How does a small protein hold on to a surface made of exposed strand backbone, a few greasy side chains and a scattering of charges? Each polar group it covers gives up water and needs a new partner, and each nonpolar patch needs a side chain that fits. The surface here belongs to an MbtH domain protein from unclassified Hyphomicrobiales, and the binder is a 76-residue minibinder. All structures and binding outcomes here are computed, and none is measured.

Target sequence: MSDLVQFLCKGDHPVEASSRHKTREALKERIADGHVQIKFTDTRGGTEIGVPVDRNRSDLRGIENDNGSAEIKLVGDLTLDYVPVTCFARIDLATLQGEGHLEVR

Starting binder sequence: NEEFKEEFKKGPLYDIAKLAKKLISKKYGVPDDFFVKSVYKNEEGQLYVLFASKKGSKKEYTFIFDKNANLLEVKQ

Predicted starting complex, target first:
């Protein structure tokens, strides 16, 4: 199995919600489009993935409602290095940074 | 294609993948009913775009572009 996938499955890793303008508004637009770009920043050069937003498993209230938390929890399935994985990311809405990891499906 | 190369440098992954789909469909004859199943950039800046069929076909294509937006490989 990919060494990158194995690394990102162990523990929590720093992430950024990547967007063209790095704003809460831009992230909200990506969520409305159904996919968010996440960058794992603790790999060489970083690893950017497109995460399809699974609304049944995600907690998006912090960005979609006024009564939400200061964060969102993003869950989505993708393929990385030919390995089917689920991405879990918690994103602070003030910094657009947080922690995440992968799980093999 | 200048639009693809500009988006490759700066754009979000799904915008890059949409442009890649247009180029690939035209040049390689991939049907328009294929959708972007997965997209990512690896540690070297290479873009991987996985296309799958909406019609229940199990055909998938992986297109790999180098950091300069040149097509390196096509896998089925």

Each mutant carries substitutions in the binder and is compared with the parent, the best design so far, which at first is the starting binder.

What is the expected effect on binding of changing glutamate 7 to glutamine and leucine 13 to histidine?

Result: Binding is expected to fall sharply. In the parent, Glu7 forms a salt bridge with target Arg20, and Leu13, in the second helix, packs against target Gln37, Glu48 and Ile49. The mutant has no reliable pose, but lost charge pairing and poorer nonpolar packing are both plausible causes.

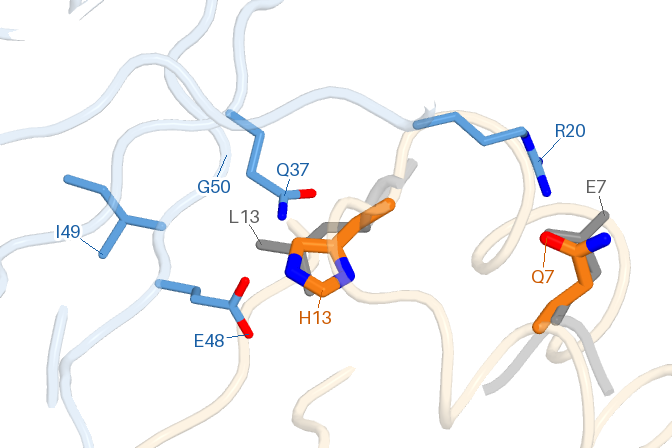
Leucine 13 to histidine and glutamate 7 to glutamine, overlaid on the parent's pose near target Arg20, Gln37, Glu48 and Ile49, with old side chains gray, new ones orange and target residues blue. Throughout, dashed lines are the polar contacts of just the one model drawn; the discussion ignores those that don't recur across predictions.

True or false: changing valine 39 to alanine and lysine 75 to proline costs predicted binding.

Result: True, predicted binding is lost, and the pose becomes uncertain. Val39, in the binder's first strand, pairs its backbone with target Gly50, while Lys75 packs against and hydrogen-bonds to target Tyr82. Alanine favors strands less than valine, and proline cannot reach as lysine does, so either could contribute.

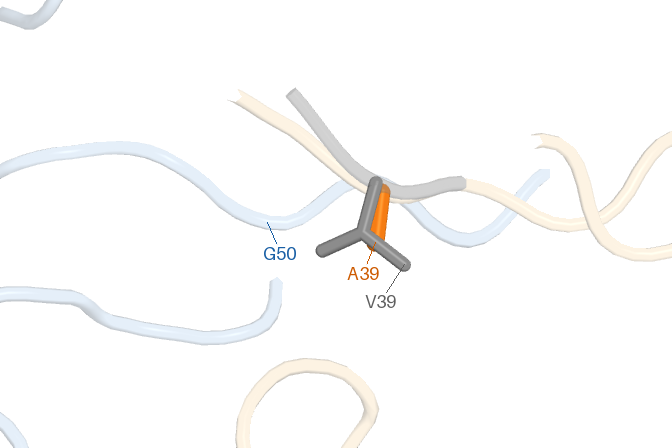
Valine 39 to alanine, overlaid on the parent's pose beside target Gly50.

Does changing both glutamate 43 and glutamate 44 to lysine outperform the parent in predicted binding?

Result: No, it is predicted to underperform badly. Binder Glu43, in a loop, rests on target Thr43 and Arg44 and hydrogen-bonds to the arginine's backbone, while Glu44 only grazes that arginine. No dependable pose emerges, perhaps because two positive charges now approach another.

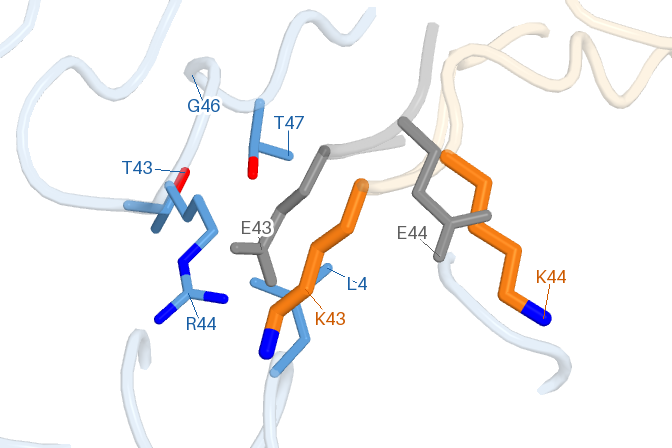
Glutamates 43 and 44 to lysine, near target Thr43 and Arg44.

Does changing lysine 41 to proline and tyrosine 48 to isoleucine reduce predicted affinity?

Result: Yes, predicted affinity drops steeply, with no settled pose. Binder Lys41 pairs backbone to backbone with target Glu48, whereas Tyr48 just brushes target Tyr82. Proline lacks an amide hydrogen and distorts strands, making it the likelier cause, though it is not tested alone.

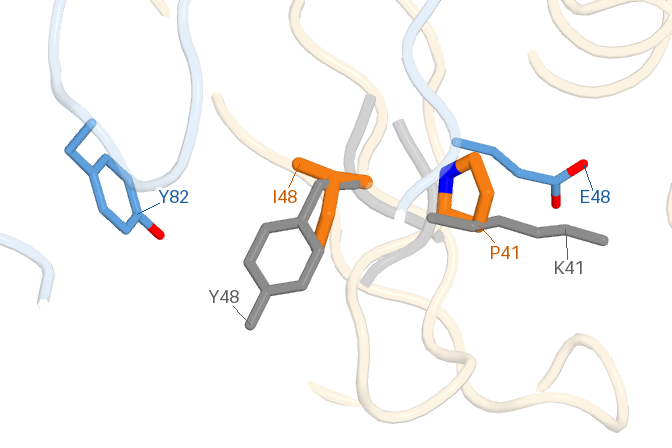
Lysine 41 to proline and tyrosine 48 to isoleucine, overlaid on the parent's pose near target Glu48 and Tyr82.

Would changing serine 38 to proline and glutamate 43 to asparagine disrupt modelled binding?

Result: Yes, modelled binding is severely disrupted. Binder Ser38 hydrogen-bonds to the backbone of target Thr79, which proline's side chain cannot do, and asparagine removes the negative charge beside target Arg44. With no trustworthy pose, both explanations remain inferences.

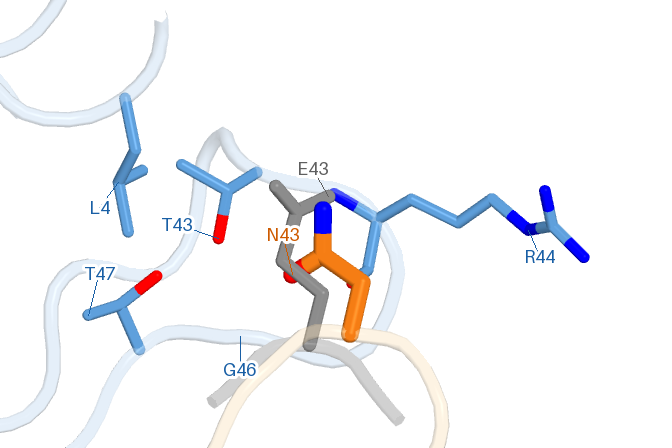
Glutamate 43 to asparagine, near target Thr43 and Arg44.

How are tyrosine 14 to tryptophan and serine 38 to glutamine expected to affect binding?

Result: They are expected to diminish it. Binder Tyr14 lies against target His35 and Gly50, and Ser38 sits within bonding distance of the target backbone. Both replacements are larger and may crowd these close approaches, but the mutant's placement is too uncertain to tell.

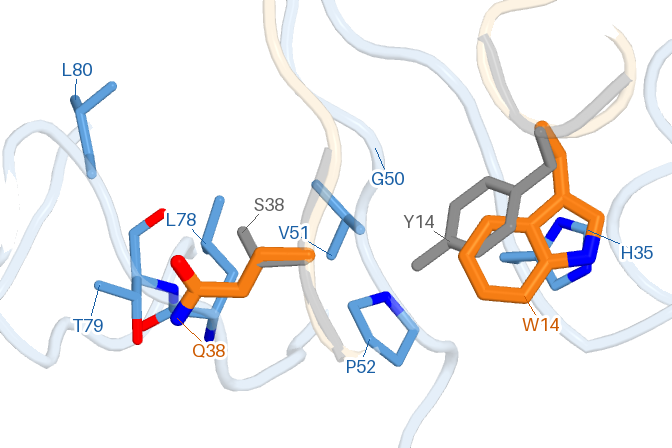
Serine 38 to glutamine and tyrosine 14 to tryptophan, overlaid on the parent's pose near target His35, Gly50 and Thr79.

True or false: changing glutamate 43 to tryptophan and tyrosine 48 to methionine sacrifices some predicted binding.

Result: True, predicted binding weakens, again without a clear pose. A bulky neutral ring replaces the carboxylate beside target Arg44, which may suit that polar loop poorly. The binder also loses an aromatic ring near target Tyr82.

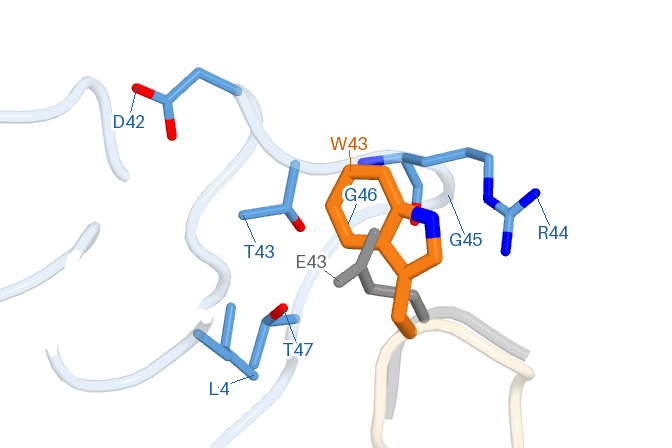
Glutamate 43 to tryptophan, overlaid on the parent's pose near target Thr43, Arg44 and Gly45.

Does a mutant with lysine 10 to threonine and proline 12 to aspartate beat the parent in predicted binding?

Result: Yes, it is predicted to outperform and becomes the parent. The old residues hardly engage the target. Now Thr10, in the first helix, hydrogen-bonds to target Arg20. In the following loop, Asp12 packs against target Ser19 and Arg30, hydrogen-bonds to the Arg20 backbone and forms a salt bridge with Arg30. Removing a positive charge and adding a negative one plausibly suits these two arginines.

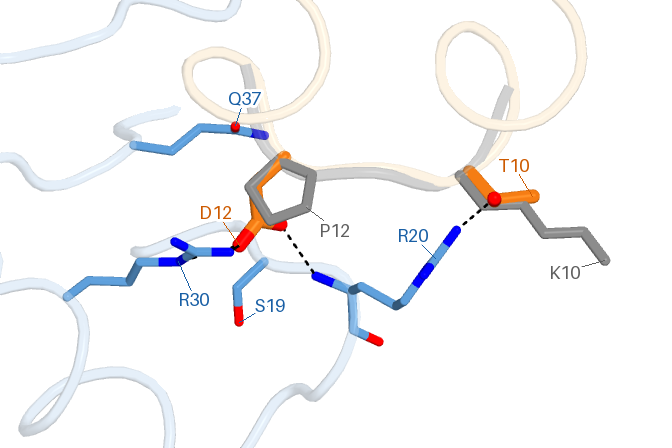
Proline 12 to aspartate and lysine 10 to threonine, near target Ser19, Arg20 and Arg30.

Do tyrosine 40 to histidine and lysine 41 to methionine lower predicted affinity?

Result: No, predicted affinity stays about the same, and the parent is kept. Like Tyr40, His40 packs against target Ile49 and Leu80, though it trades hydrogen bonds to target Asp81 for one to the Thr79 backbone. Met41 keeps the backbone pairing with target Glu48. Apparently another ring can serve at 40, and the charge at 41 is dispensable in this combination.

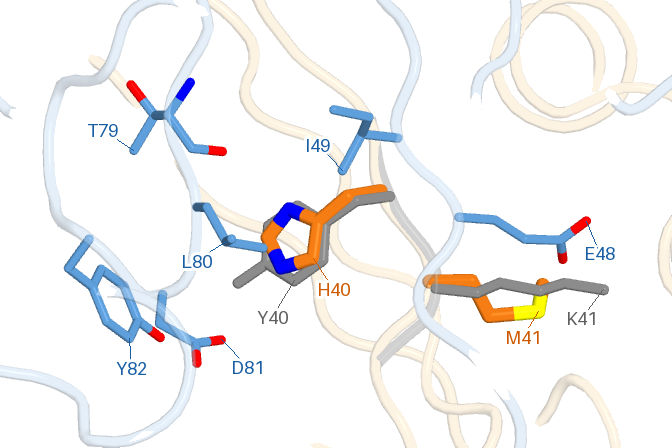
Tyrosine 40 to histidine and lysine 41 to methionine, near target Glu48, Ile49, Thr79, Leu80 and Asp81.

Would glutamate 43 to aspartate with threonine 62 to tryptophan disrupt modelled binding?

Result: No, modelled binding is enhanced, and both substitutions carry forward. Thr62, in the third strand, scarcely reaches target Tyr82, whereas Trp62 packs against both Tyr82 and Thr79. Asp43 stays acidic and rests on target Arg44, but gives up glutamate's hydrogen bond and its packing on target Leu4 and Thr43. The broad new ring may supply the gain, although neither change is isolated.

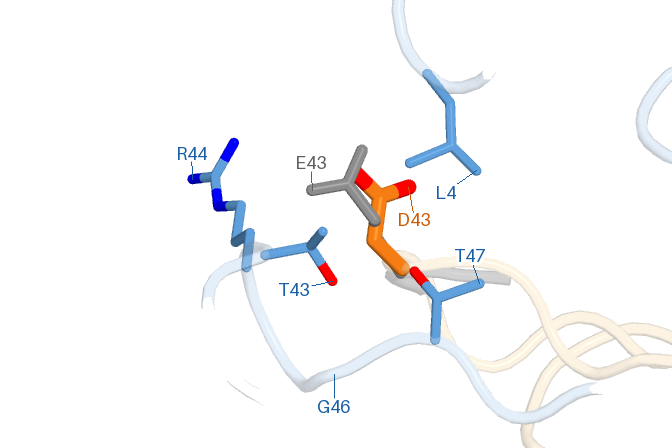
Glutamate 43 to aspartate, near target Leu4, Thr43 and Arg44.

What effect on binding is expected from tyrosine 40 to aspartate and lysine 41 to asparagine?

Result: A large loss is expected, and no convincing pose forms. Aspartate removes the ring covering target Ile49 and Leu80 and probably brings negative charge near target Asp81. Asparagine, a poor strand former, may also loosen the pairing with target Glu48.

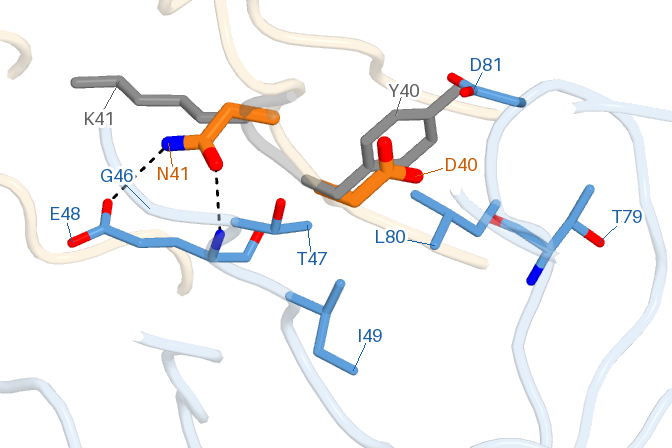
Tyrosine 40 to aspartate and lysine 41 to asparagine, near target Glu48, Ile49, Leu80 and Asp81.

True or false: changing leucine 13 to isoleucine and tyrosine 40 to arginine forfeits predicted binding.

Result: True, much predicted binding is lost. Yet Arg40 still packs against target Ile49 and Leu80 and forms a salt bridge with Asp81 in place of tyrosine's hydrogen bonds. Ile13 keeps its contacts with target Gln37 and Ile49, losing only Glu48. These modest differences do not explain so large a drop, though a poorer shape match might.

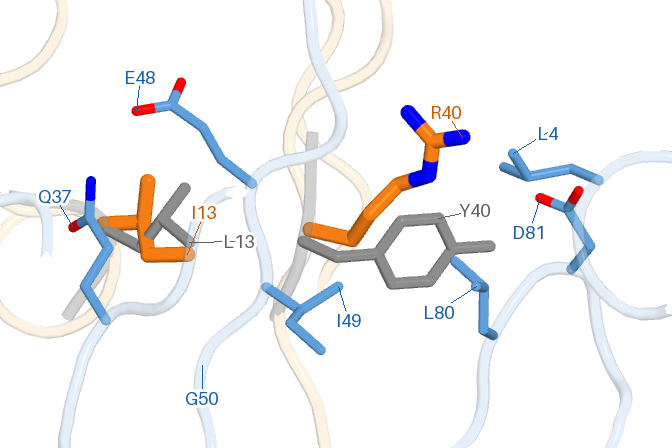
Tyrosine 40 to arginine and leucine 13 to isoleucine, near target Gln37, Glu48, Ile49, Leu80 and Asp81.

Is changing both tyrosine 14 and tyrosine 40 to arginine predicted to outperform the parent?

Result: No, it is predicted to do far worse, with no secure pose. The binder loses one ring against target His35 and another against target Ile49 and Leu80. Flexible, charged chains probably replace that flat packing poorly.

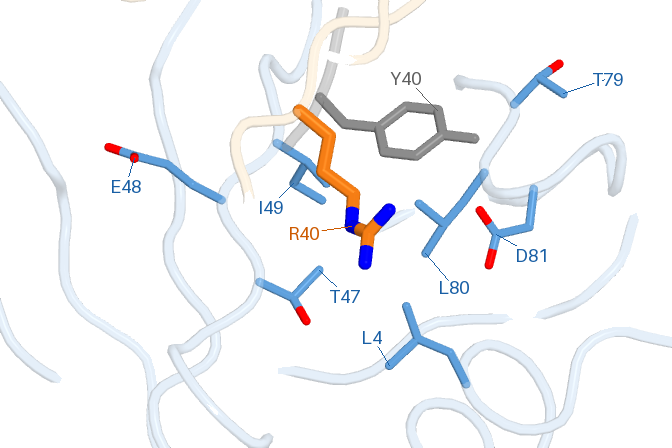
Tyrosine 40 to arginine, near target Ile49, Leu80 and Asp81.

Does changing leucine 13 to glutamine and serine 38 to asparagine reduce predicted affinity?

Result: Yes, predicted affinity falls greatly. Gln13 gains a hydrogen bond to target Glu48 but no longer packs on target Ile49. Asn38 keeps the bond to the target's Thr79 backbone and adds contact with Leu78. The new contacts may not repay the lost nonpolar packing, or asparagine may fit the strand less well.

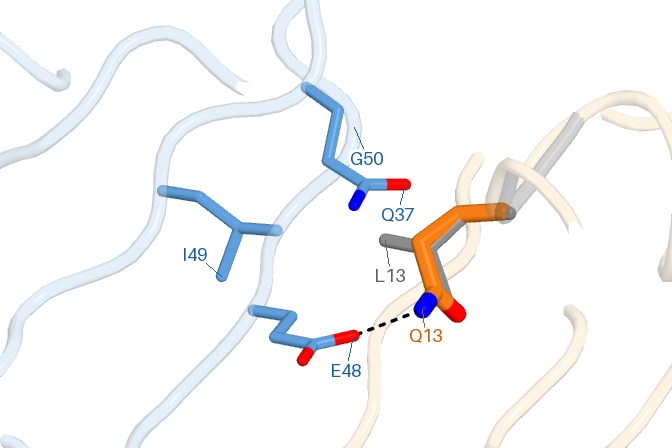
Leucine 13 to glutamine, near target Gln37, Glu48 and Ile49.

Would changing glutamate 6 to lysine and isoleucine 24 to tyrosine disturb modelled binding?

Result: No, modelled binding improves, and this mutant becomes the parent. Neither helical position touches the target consistently, before or after. Elsewhere, binder Asp43 gains a backbone-to-backbone hydrogen bond with target Gly45. The effect may be indirect, and the contacts do not reveal its cause.

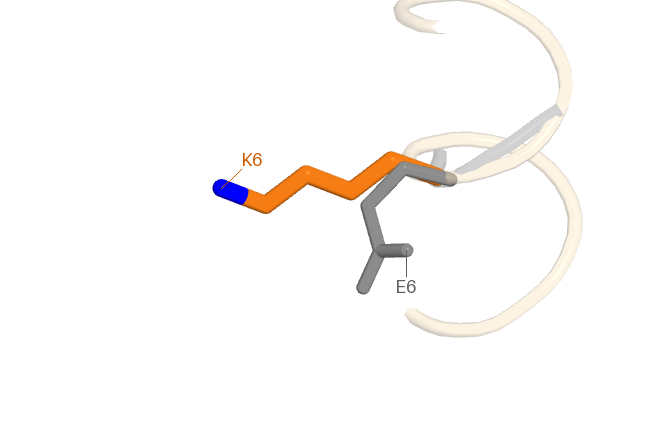
Glutamate 6 to lysine, with no target residue close enough to be drawn.

What is the expected effect of aspartate 43 to serine and lysine 75 to arginine?

Result: Binding is expected to diminish. Arg75 preserves lysine's packing and hydrogen bond with target Tyr82. Ser43, however, loses the backbone bond to target Gly45 and only skims Arg44 and Gly46. That points to position 43, where the acidic side chain may help seat the loop.

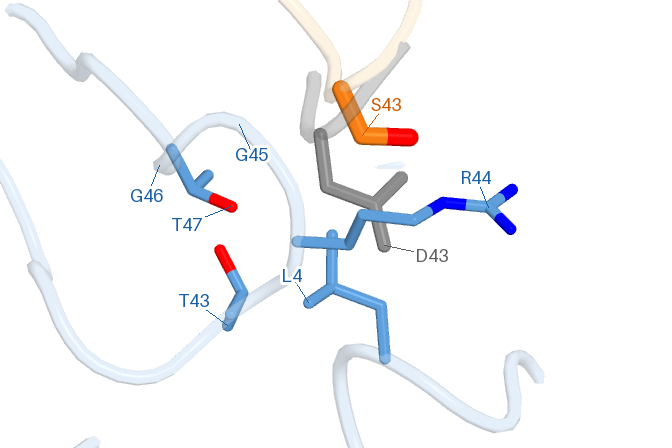
Aspartate 43 to serine, near target Arg44, Gly45 and Gly46.

True or false: changing tyrosine 40 to lysine and lysine 41 to glutamate costs predicted binding.

Result: True, the predicted loss is large and the pose unresolved. Lysine could in principle pair with target Asp81, but it offers no ring for Ile49 and Leu80. Glutamate at 41 may also repel its strand partner, target Glu48.

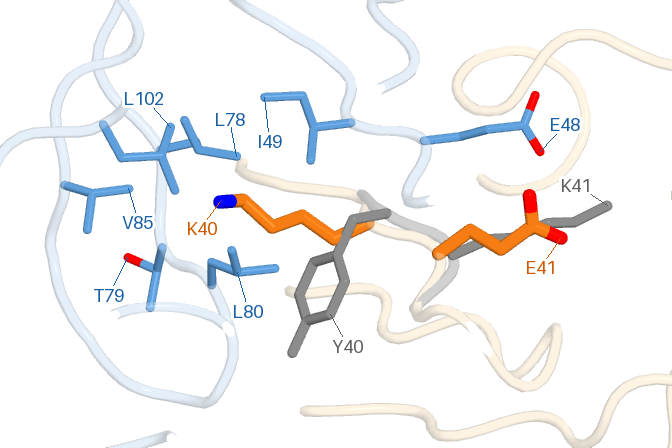
Tyrosine 40 to lysine and lysine 41 to glutamate, overlaid on the parent's pose near target Glu48, Ile49 and Leu80.

Does changing aspartate 12 to glutamine and lysine 75 to methionine outperform the parent in predicted binding?

Result: No, it is predicted to underperform. Gln12 still packs against target Ser19 and Arg30, but loses the salt bridge and bonds to the backbone of target Ser18 instead of Arg20. Met75 packs on target Tyr82 without a hydrogen bond. Binder Asp43 also trades its bond to target Gly45 for packing on Arg44. Any of these polar losses could matter.

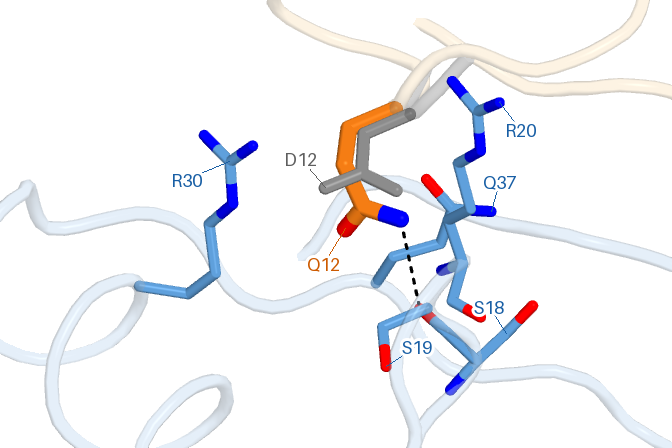
Aspartate 12 to glutamine, near target Ser18, Ser19, Arg20 and Arg30.

The best design overall carries glutamate 6 to lysine, lysine 10 to threonine, proline 12 to aspartate, isoleucine 24 to tyrosine, glutamate 43 to aspartate and threonine 62 to tryptophan. It is predicted to bind far better than the starting binder, with a confidently modelled interface.

Final binder sequence: NEEFKKEFKTGDLYDIAKLAKKLYSKKYGVPDDFFVKSVYKNDEGQLYVLFASKKGSKKEYWFIFDKNANLLEVKQ

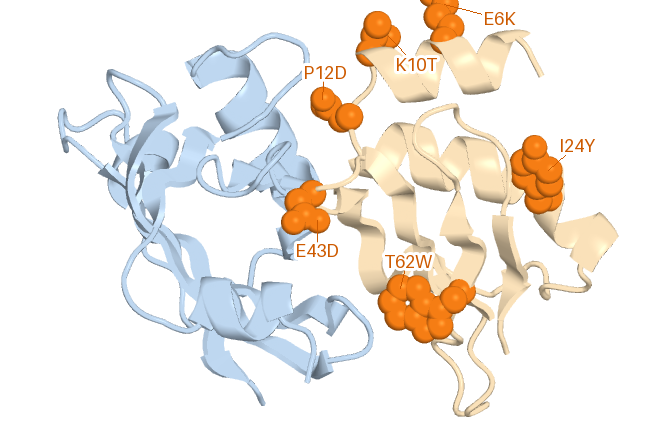
The whole final complex, with the target pale blue, the binder pale orange and side chains that differ from the start as orange spheres.

What, then, does this target want? Substitutions come in pairs, so single-position preferences are inferred. The predictions favor an intact binder strand, with the backbones of Val39 and Lys41 pairing with target Gly50 and Glu48, and a small Ser38 bonding to target Thr79. They favor a ring, tyrosine or histidine, at 40 over target Ile49 and Leu80, together with binder Leu13 against Ile49 and Tyr14 against target His35.

Around that core, the predictions favor acidic binder residues at 12 and 15 for target Arg30, and at 43 beside the target's Arg44 loop. Target Tyr82 is best met by a broad ring at 62, binder Tyr48 and a long hydrogen-bond donor at 75. They disfavor proline in the contacting strands, charged side chains at 40, polar or reshaped ones at 13, and loss of the negative charge at 12 or 43.